User: The face of this target that a binder has to cover is awkward. Several acidic side chains crowd its exposed strands, but glycine, tryptophan and leucine sit among them, and arginines lie nearby. A purely charged binder would neglect the greasy parts, and a purely greasy one would leave the acids unanswered. The target is a DUF2442 domain-containing protein from Fibrobacteraceae, and the binder is a 69-residue minibinder.
Target sequence: MNEITEKDVKRLWVEKDAVCVELKDGRIGRELIRDYEPLRKATRKQLENCRVDCDGVWFDDLDEGLDLSGFFSPKKTNPIGRIFWLFPELNASAFARRLGIPQPLFAAYVNGTKKPSSARKKLIDEELRRIGRELLKTVA
Starting binder sequence: MRRYYYIYIPPGVDVRRARRALRRILRLREELGIAGRGILRMFRRPDGSYYIKYTEEAEEEALAVAAAA
How does the starting design handle that mixture?

Expert: It divides the work. On the binder's helix 1, Arg19, Arg23 and Arg27 pair with the target's Asp63 and Glu64. On its strand 2, Arg41 pairs with the target's Asp53, while Phe43 lies across the target's Cys54, Gly56, Trp58, Gly65 and Leu66. Structures and outcomes alike are computed here, not measured in a laboratory. The starting design is the first baseline.

User: Take Tyr6Arg, on strand 1 of the binder. Would this variant be a stronger or a weaker candidate for binding the target?

Expert: Weaker, by prediction, so the baseline stays. Tyr6 has no steady contact with the target in the baseline, and the variant's placement is too uncertain to show what Arg6 does. The contacts therefore don't explain the drop.

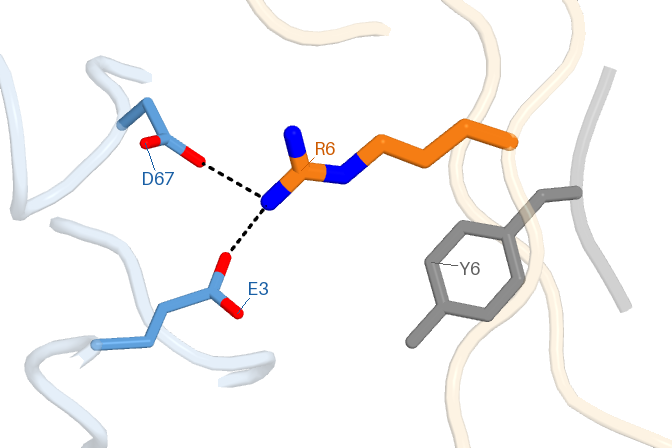
Close-up of Tyr6Arg, with the old side chain in gray, the new one in orange and the target's Glu3 and Asp67 in blue. Throughout, dashed lines are the polar contacts of just the one model drawn; the text counts only contacts that most of the models share.

User: The next step joins Arg44Tyr on strand 2 with Lys53Ile on strand 3. Does Arg44Tyr + Lys53Ile weaken binding?

Expert: No, predicted binding looks about the same, and the baseline is kept. Arg44 packs on the target's Tyr36; Tyr44 does too, and adds the target's Leu66 and a hydrogen bond to its Glu64. Lys53 pairs with the target's Asp55, whereas Ile53 only grazes the target's Trp58. The pose also shifts, costing the binder's Arg27 its salt bridge with the target's Asp63. Gains and losses may roughly cancel.

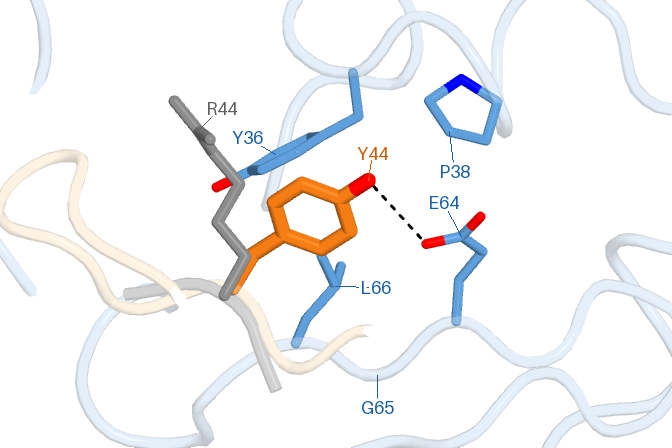
Close-up of Arg44Tyr beside the target's Tyr36, Pro38, Glu64, Gly65 and Leu66.

User: I'd be much obliged if you could tell me whether Tyr4Arg + Phe43Trp, one in the loop before strand 1 and one on strand 2, improves the binder's affinity for the target.

Expert: No, predicted affinity drops, and by a large margin, so the baseline is unchanged. Tyr4 makes no steady contact beforehand, while Phe43 covers the target's Cys54, Gly56, Trp58, Gly65 and Leu66. The variant has no trustworthy pose, so its own contacts can't be read. One possibility is that the larger tryptophan fits poorly where Phe43 sat, but Tyr4Arg shares the blame.

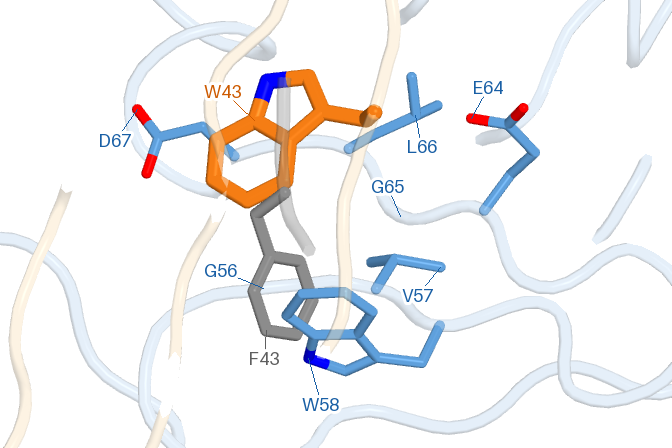
Close-up of Phe43Trp with the target's Gly56, Val57, Trp58, Glu64, Gly65, Leu66 and Asp67.

User: True or false: compared with the baseline, Arg45Ser + Lys53Glu, on strands 2 and 3, changes binding to the target very little.

Expert: False; binding is predicted to deteriorate badly, and the baseline holds. Arg45 packs on the target's Asp67, and Lys53 pairs with the target's Asp55. The model doesn't settle on a position for the variant. Still, Glu53 would bring negative charge to an acidic patch, a likely part of the problem, though the two mutations can't be separated.

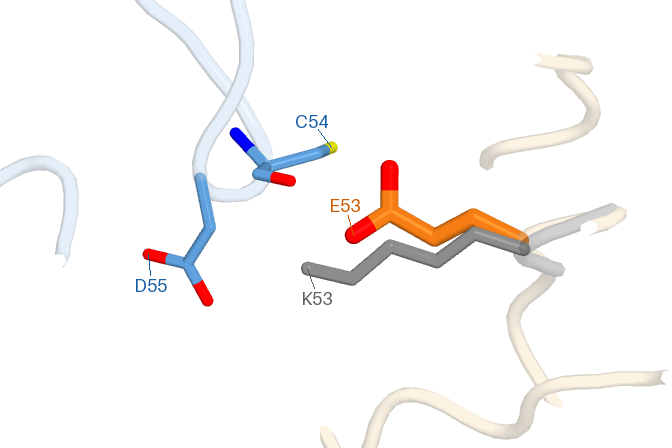
Close-up of Lys53Glu, laid onto the earlier design's pose, with the target's Cys54 and Asp55.

User: Does Arg19Lys + Arg44Ile, on helix 1 and strand 2, confer improved recognition of the target?

Expert: Yes, recognition is predicted to improve, and both mutations enter the baseline. Lys19 keeps the salt bridge with the target's Glu64 and adds a hydrogen bond to the backbone of its Asp63. Ile44 still packs on the target's Tyr36 and now reaches its Pro38, though backbone pairing with the target's Asp67 is lost. A nonpolar side chain plausibly suits that Tyr36 and Pro38 surface, but the pose shifts and the credit is shared.

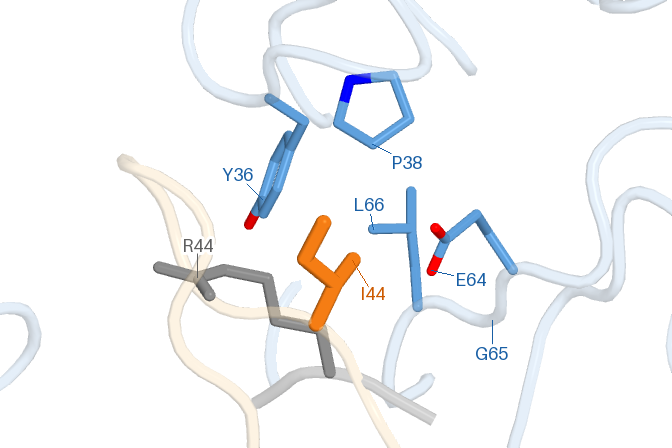
Close-up of Arg44Ile with the target's Tyr36, Pro38, Glu64, Gly65 and Leu66.

User: Rate Tyr4Trp + Met42Leu, in the first loop and on strand 2: helps, hurts, or neutral?

Expert: Helps, according to the prediction, and both are carried forward. Yet little changes at the interface. Trp4 keeps the packing and hydrogen bond that Tyr4 makes with the target's Glu3, and Leu42, like Met42, only brushes the target's Trp58 and Gly65. Nearby, the binder's Ile39 now packs on the target's Cys54. These contacts don't clearly account for the gain.

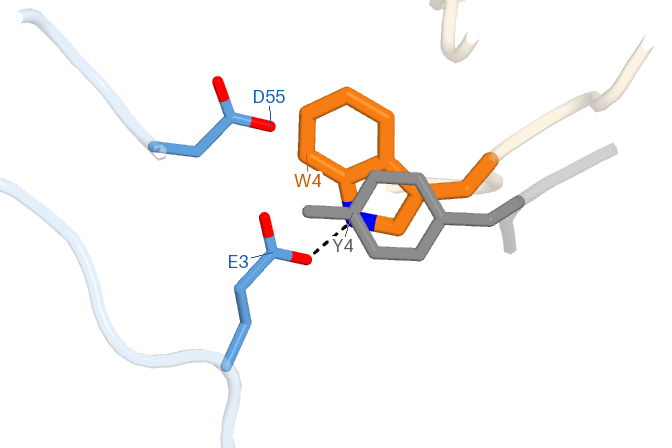
Close-up of Tyr4Trp with the target's Glu3 and Asp55.

User: Now Arg41Phe + Phe43Trp, two mutations on strand 2. Would that variant be a stronger or a weaker candidate?

Expert: Much weaker, it is predicted, so the baseline stands. Arg41 has a salt bridge with the target's Asp53; Phe41 merely packs against that residue and Cys54. Trp43 retains every target contact of Phe43 and adds Trp58. The lost charge pairing at Asp53 is the likelier culprit, although Trp43 can't be cleared.

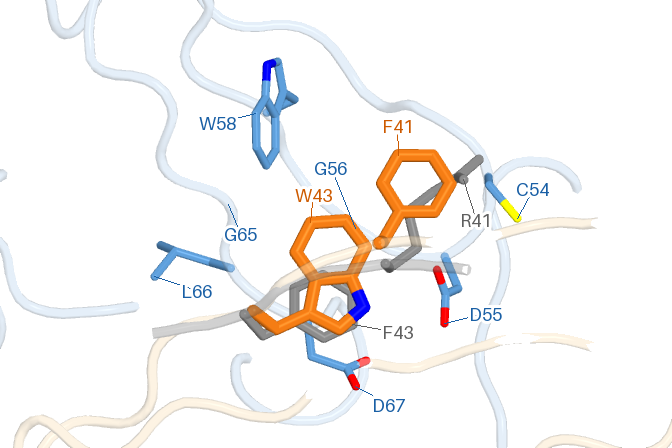
Close-up of Arg41Phe and Phe43Trp with the target's Cys54, Asp55, Gly56, Trp58, Gly65, Leu66 and Asp67.

User: Does Leu42His + Pro46Ser, on strand 2 and in the loop after it, weaken binding?

Expert: Yes, the prediction is that it does, and the baseline is retained. His42 packs on the target's Trp58, which Leu42 only skims. Pro46 touches the target's Asp35, Tyr36, Trp85 and Leu86, but Ser46 keeps only Tyr36. The small, polar serine probably covers this partly greasy surface less well, though His42 may contribute.

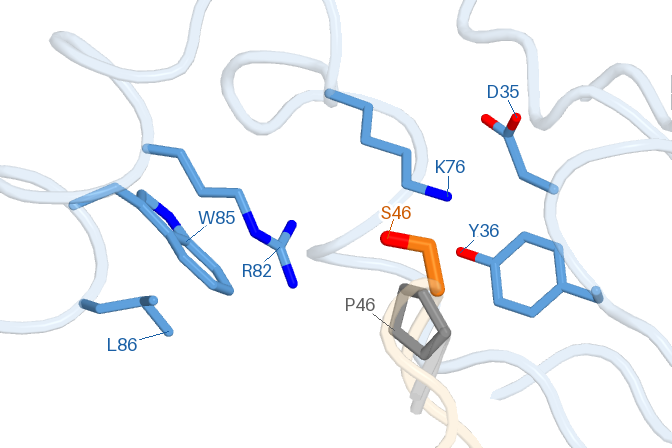
Close-up of Pro46Ser with the target's Asp35, Tyr36, Lys76, Arg82, Trp85 and Leu86.

User: I'd be glad to know whether Trp4Glu + Leu42Phe, in the first loop and on strand 2, improves affinity.

Expert: No, predicted affinity falls a long way, and the baseline doesn't move. Trp4 packs on and hydrogen-bonds to the target's Glu3. Glu4 loses both contacts and lies near the target's Asp55, where like charges should repel. Phe42 gains backbone pairing with the target's Gly65, but that evidently doesn't rescue the pair.

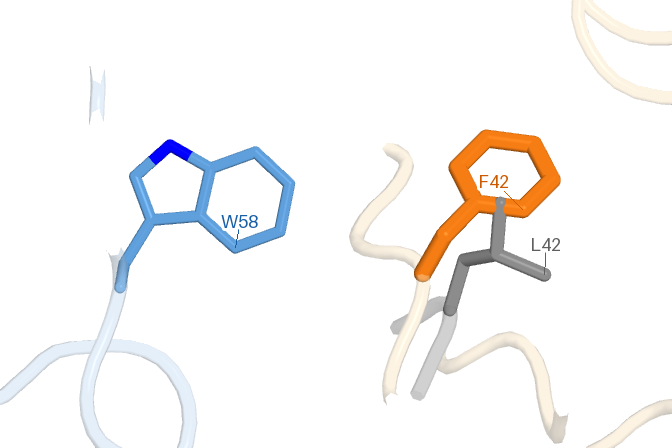
Close-up of Leu42Phe with the target's Trp58.

User: True or false: Phe43Leu + Pro46Arg, on strand 2 and in the following loop, makes very little difference to binding.

Expert: False; binding is predicted to deteriorate greatly, leaving the baseline as it was. Leu43 keeps the target's Gly65 and Leu66 but loses Asp55, Gly56 and Asp67. Arg46 gains a salt bridge with the target's Glu31 and a hydrogen bond to the backbone of its Gly70, yet gives up Asp35, Trp85 and Leu86. Leucine, smaller and not aromatic, may cover too little at 43, but Pro46Arg is also involved.

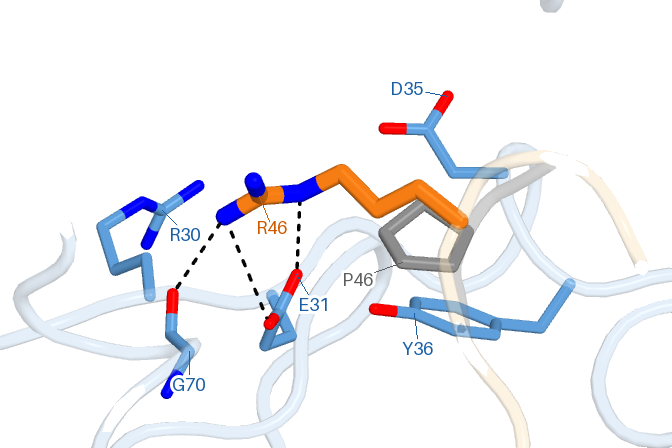
Close-up of Pro46Arg, with the old binder laid onto the new pose, showing the target's Arg30, Glu31, Asp35, Tyr36 and Gly70.

User: Does Lys19Val + Phe43Val, on helix 1 and strand 2, confer improved recognition?

Expert: No, recognition is predicted to worsen severely, so neither mutation is kept. In the baseline, Lys19 pairs with the target's Glu64 and hydrogen-bonds to the backbone of its Asp63, while Phe43 spans Asp55 through Asp67. No reliable arrangement emerges for the variant. Valine can't supply Lys19's charge or Phe43's aromatic bulk, so either loss could matter.

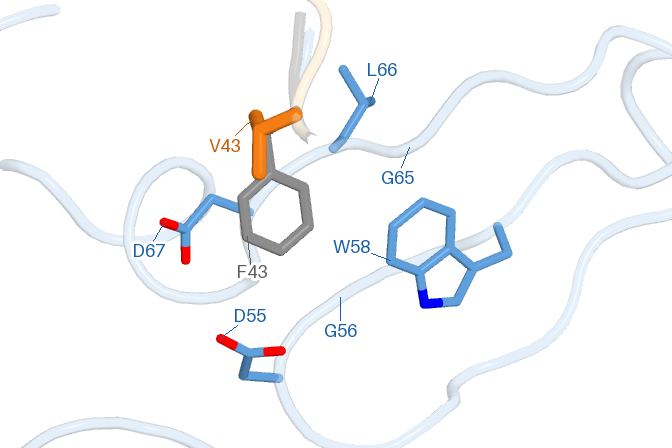
Close-up of Phe43Val, laid onto the earlier design's pose, with the target's Asp55, Gly56, Trp58, Gly65, Leu66 and Asp67.

User: Rate Arg41Leu + Arg45Lys, both on strand 2: helps, hurts, or neutral?

Expert: Hurts, and heavily, by prediction; the baseline remains. Arg41 pairs with the target's Asp53, and Arg45 packs on its Pro88. The variant's pose is unclear, but leucine can't form the salt bridge at Asp53. That is a plausible cause, since Arg45Lys at least preserves positive charge, but the mutations aren't tested apart.

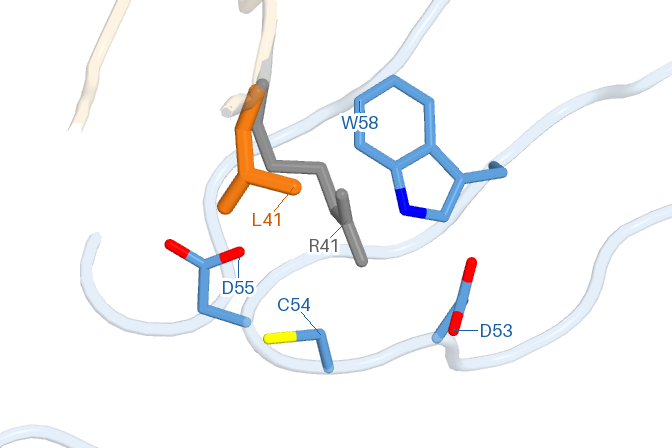
Close-up of Arg41Leu, laid onto the earlier design's pose, with the target's Asp53, Cys54, Asp55 and Trp58.

User: Consider Arg45Met alone, on strand 2. Is it a stronger or a weaker candidate?

Expert: Stronger, on the prediction, and Met45 joins the baseline. Arg45 packs on the target's Pro88; Met45 packs instead on the target's Arg82, where an uncharged side chain avoids repulsion between like charges. The pose shifts too: the binder's Tyr6 now reaches the target's Leu86, while Pro46 trades Trp85 and Leu86 for Thr77. With only one mutation, the gain belongs to Arg45Met, including the shift it brings.

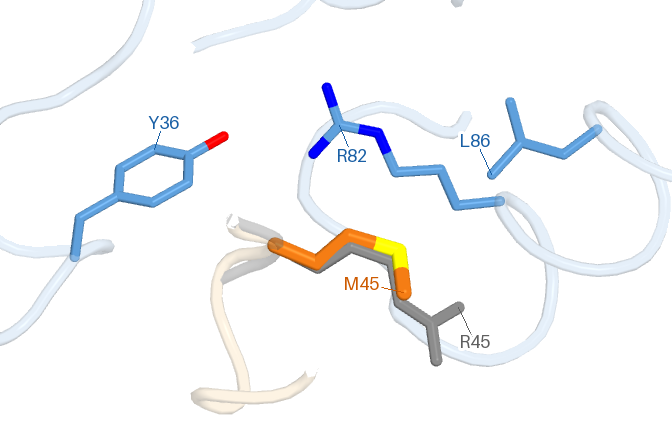
Close-up of Arg45Met, with the old binder laid onto the new pose, showing the target's Tyr36, Arg82 and Leu86.

User: Does Trp4Tyr + Ile39Ser, in the first loop and on strand 2, weaken binding?

Expert: No, it is predicted to strengthen it, and both mutations are adopted. Tyr4 still packs on the target's Glu3, as Trp4 does. Ser39 only skims the target's Cys54 and Asp55, where Ile39 packs on Cys54. Elsewhere, the binder's Tyr6 gains a hydrogen bond to the target's Glu3, while Lys53 loses its salt bridge with Asp55. The new bond may help, but the contacts don't settle which mutation matters.

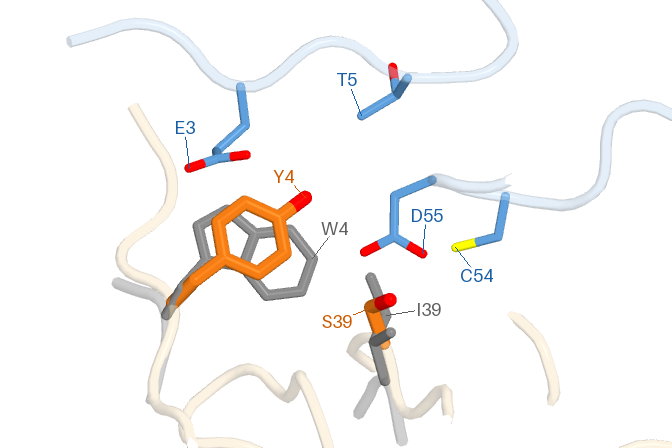
Close-up of Trp4Tyr and Ile39Ser with the target's Glu3, Thr5, Cys54 and Asp55.

User: Then Ser39Leu, a single mutation at that same strand 2 position. Does it improve the binder's affinity?

Expert: No, predicted affinity drops, and Ser39 stays in the baseline. Leu39 packs more fully on the target's Cys54 and Asp55, and Lys53 regains its salt bridge with Asp55. However, Tyr6 loses its hydrogen bond to the target's Glu3. More local contact doesn't mean a better prediction here; a nonpolar side chain beside charged Asp55 may simply be a poor match.

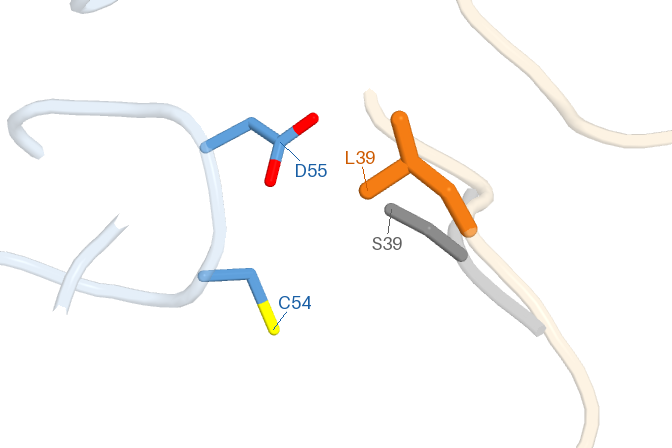
Close-up of Ser39Leu with the target's Cys54 and Asp55.

User: True or false: Phe43Leu + Tyr51Asp, on strands 2 and 3, changes binding very little compared with the baseline.

Expert: False; binding is predicted to deteriorate sharply, and the baseline is untouched. Tyr51 hydrogen-bonds to the target's Asp67 and Arg82, and Phe43 covers a stretch from Asp55 to Asp67. The variant can't be placed with confidence. Asp51 would probably face repulsion from the target's Asp67, while Leu43 offers less bulk than phenylalanine, so both are suspects.

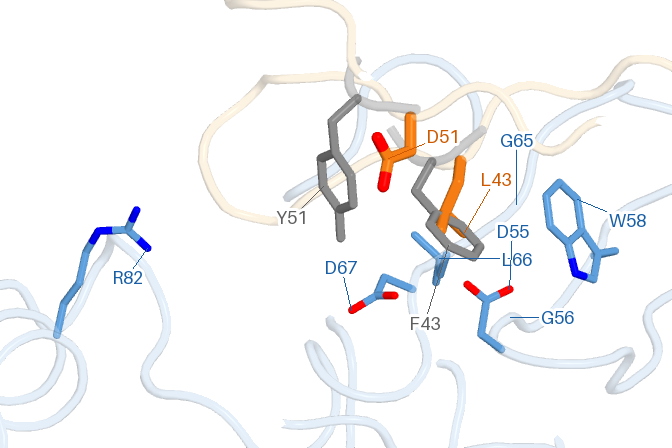
Close-up of Phe43Leu and Tyr51Asp with the target's Asp55, Gly56, Trp58, Gly65, Leu66, Asp67 and Arg82.

User: Which design is the overall best, and how does it differ from the start?

Expert: It is the baseline that took in Trp4Tyr + Ile39Ser, predicted to be far better than the start. It carries Arg19Lys, Ile39Ser, Met42Leu, Arg44Ile and Arg45Met; position 4 has returned to tyrosine.
Final binder sequence: MRRYYYIYIPPGVDVRRAKRALRRILRLREELGIAGRGSLRLFIMPDGSYYIKYTEEAEEEALAVAAAA

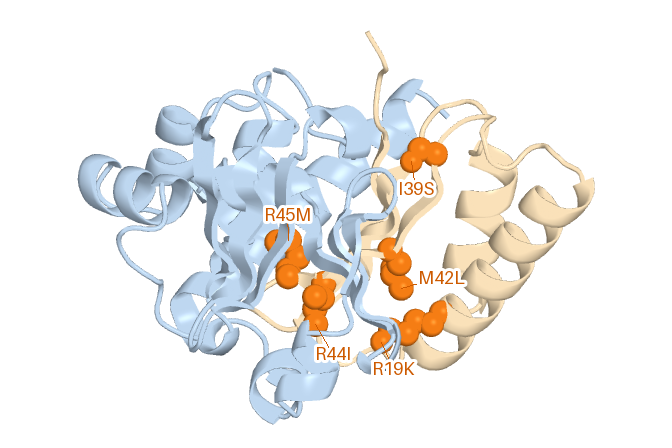
The whole final complex, with the target in pale blue, the binder in pale orange and the side chains that differ from the start as orange spheres.

User: So what does this target want from a binder?

Expert: The predictions favor an aromatic center with positive charge around it. Phe43 is the centerpiece, lying across the target's Asp55, Gly56, Gly65, Leu66 and Asp67. Tryptophan, leucine and valine there all accompany large drops, though always alongside another mutation. Arg41 should keep its charge for the target's Asp53, since both nonpolar replacements appear in much weaker variants. Lys19 and Arg23 answer the target's Glu64 and Asp63, and Lys53 now pairs with its Glu3 and Asp67.

Around that center, the predictions favor nonpolar Ile44 against the target's Tyr36 and Pro38, and Met45 against its Arg82. Only the methionine is supported by a mutation tested alone. Pro46 looks better than serine or arginine, with the same doubt about joined mutations. Tyr51 suits the target's Asp67 and Arg82, and Tyr4 and Tyr6 meet its Glu3. At 39, serine is favored over leucine in a direct comparison.

What to avoid is chiefly added negative charge: glutamate at 4 or 53 and aspartate at 51 all occur in variants predicted to be far worse, though never alone. Nor is extra contact a goal in itself, as Ser39Leu shows. Whether any of these designs really binds remains unknown.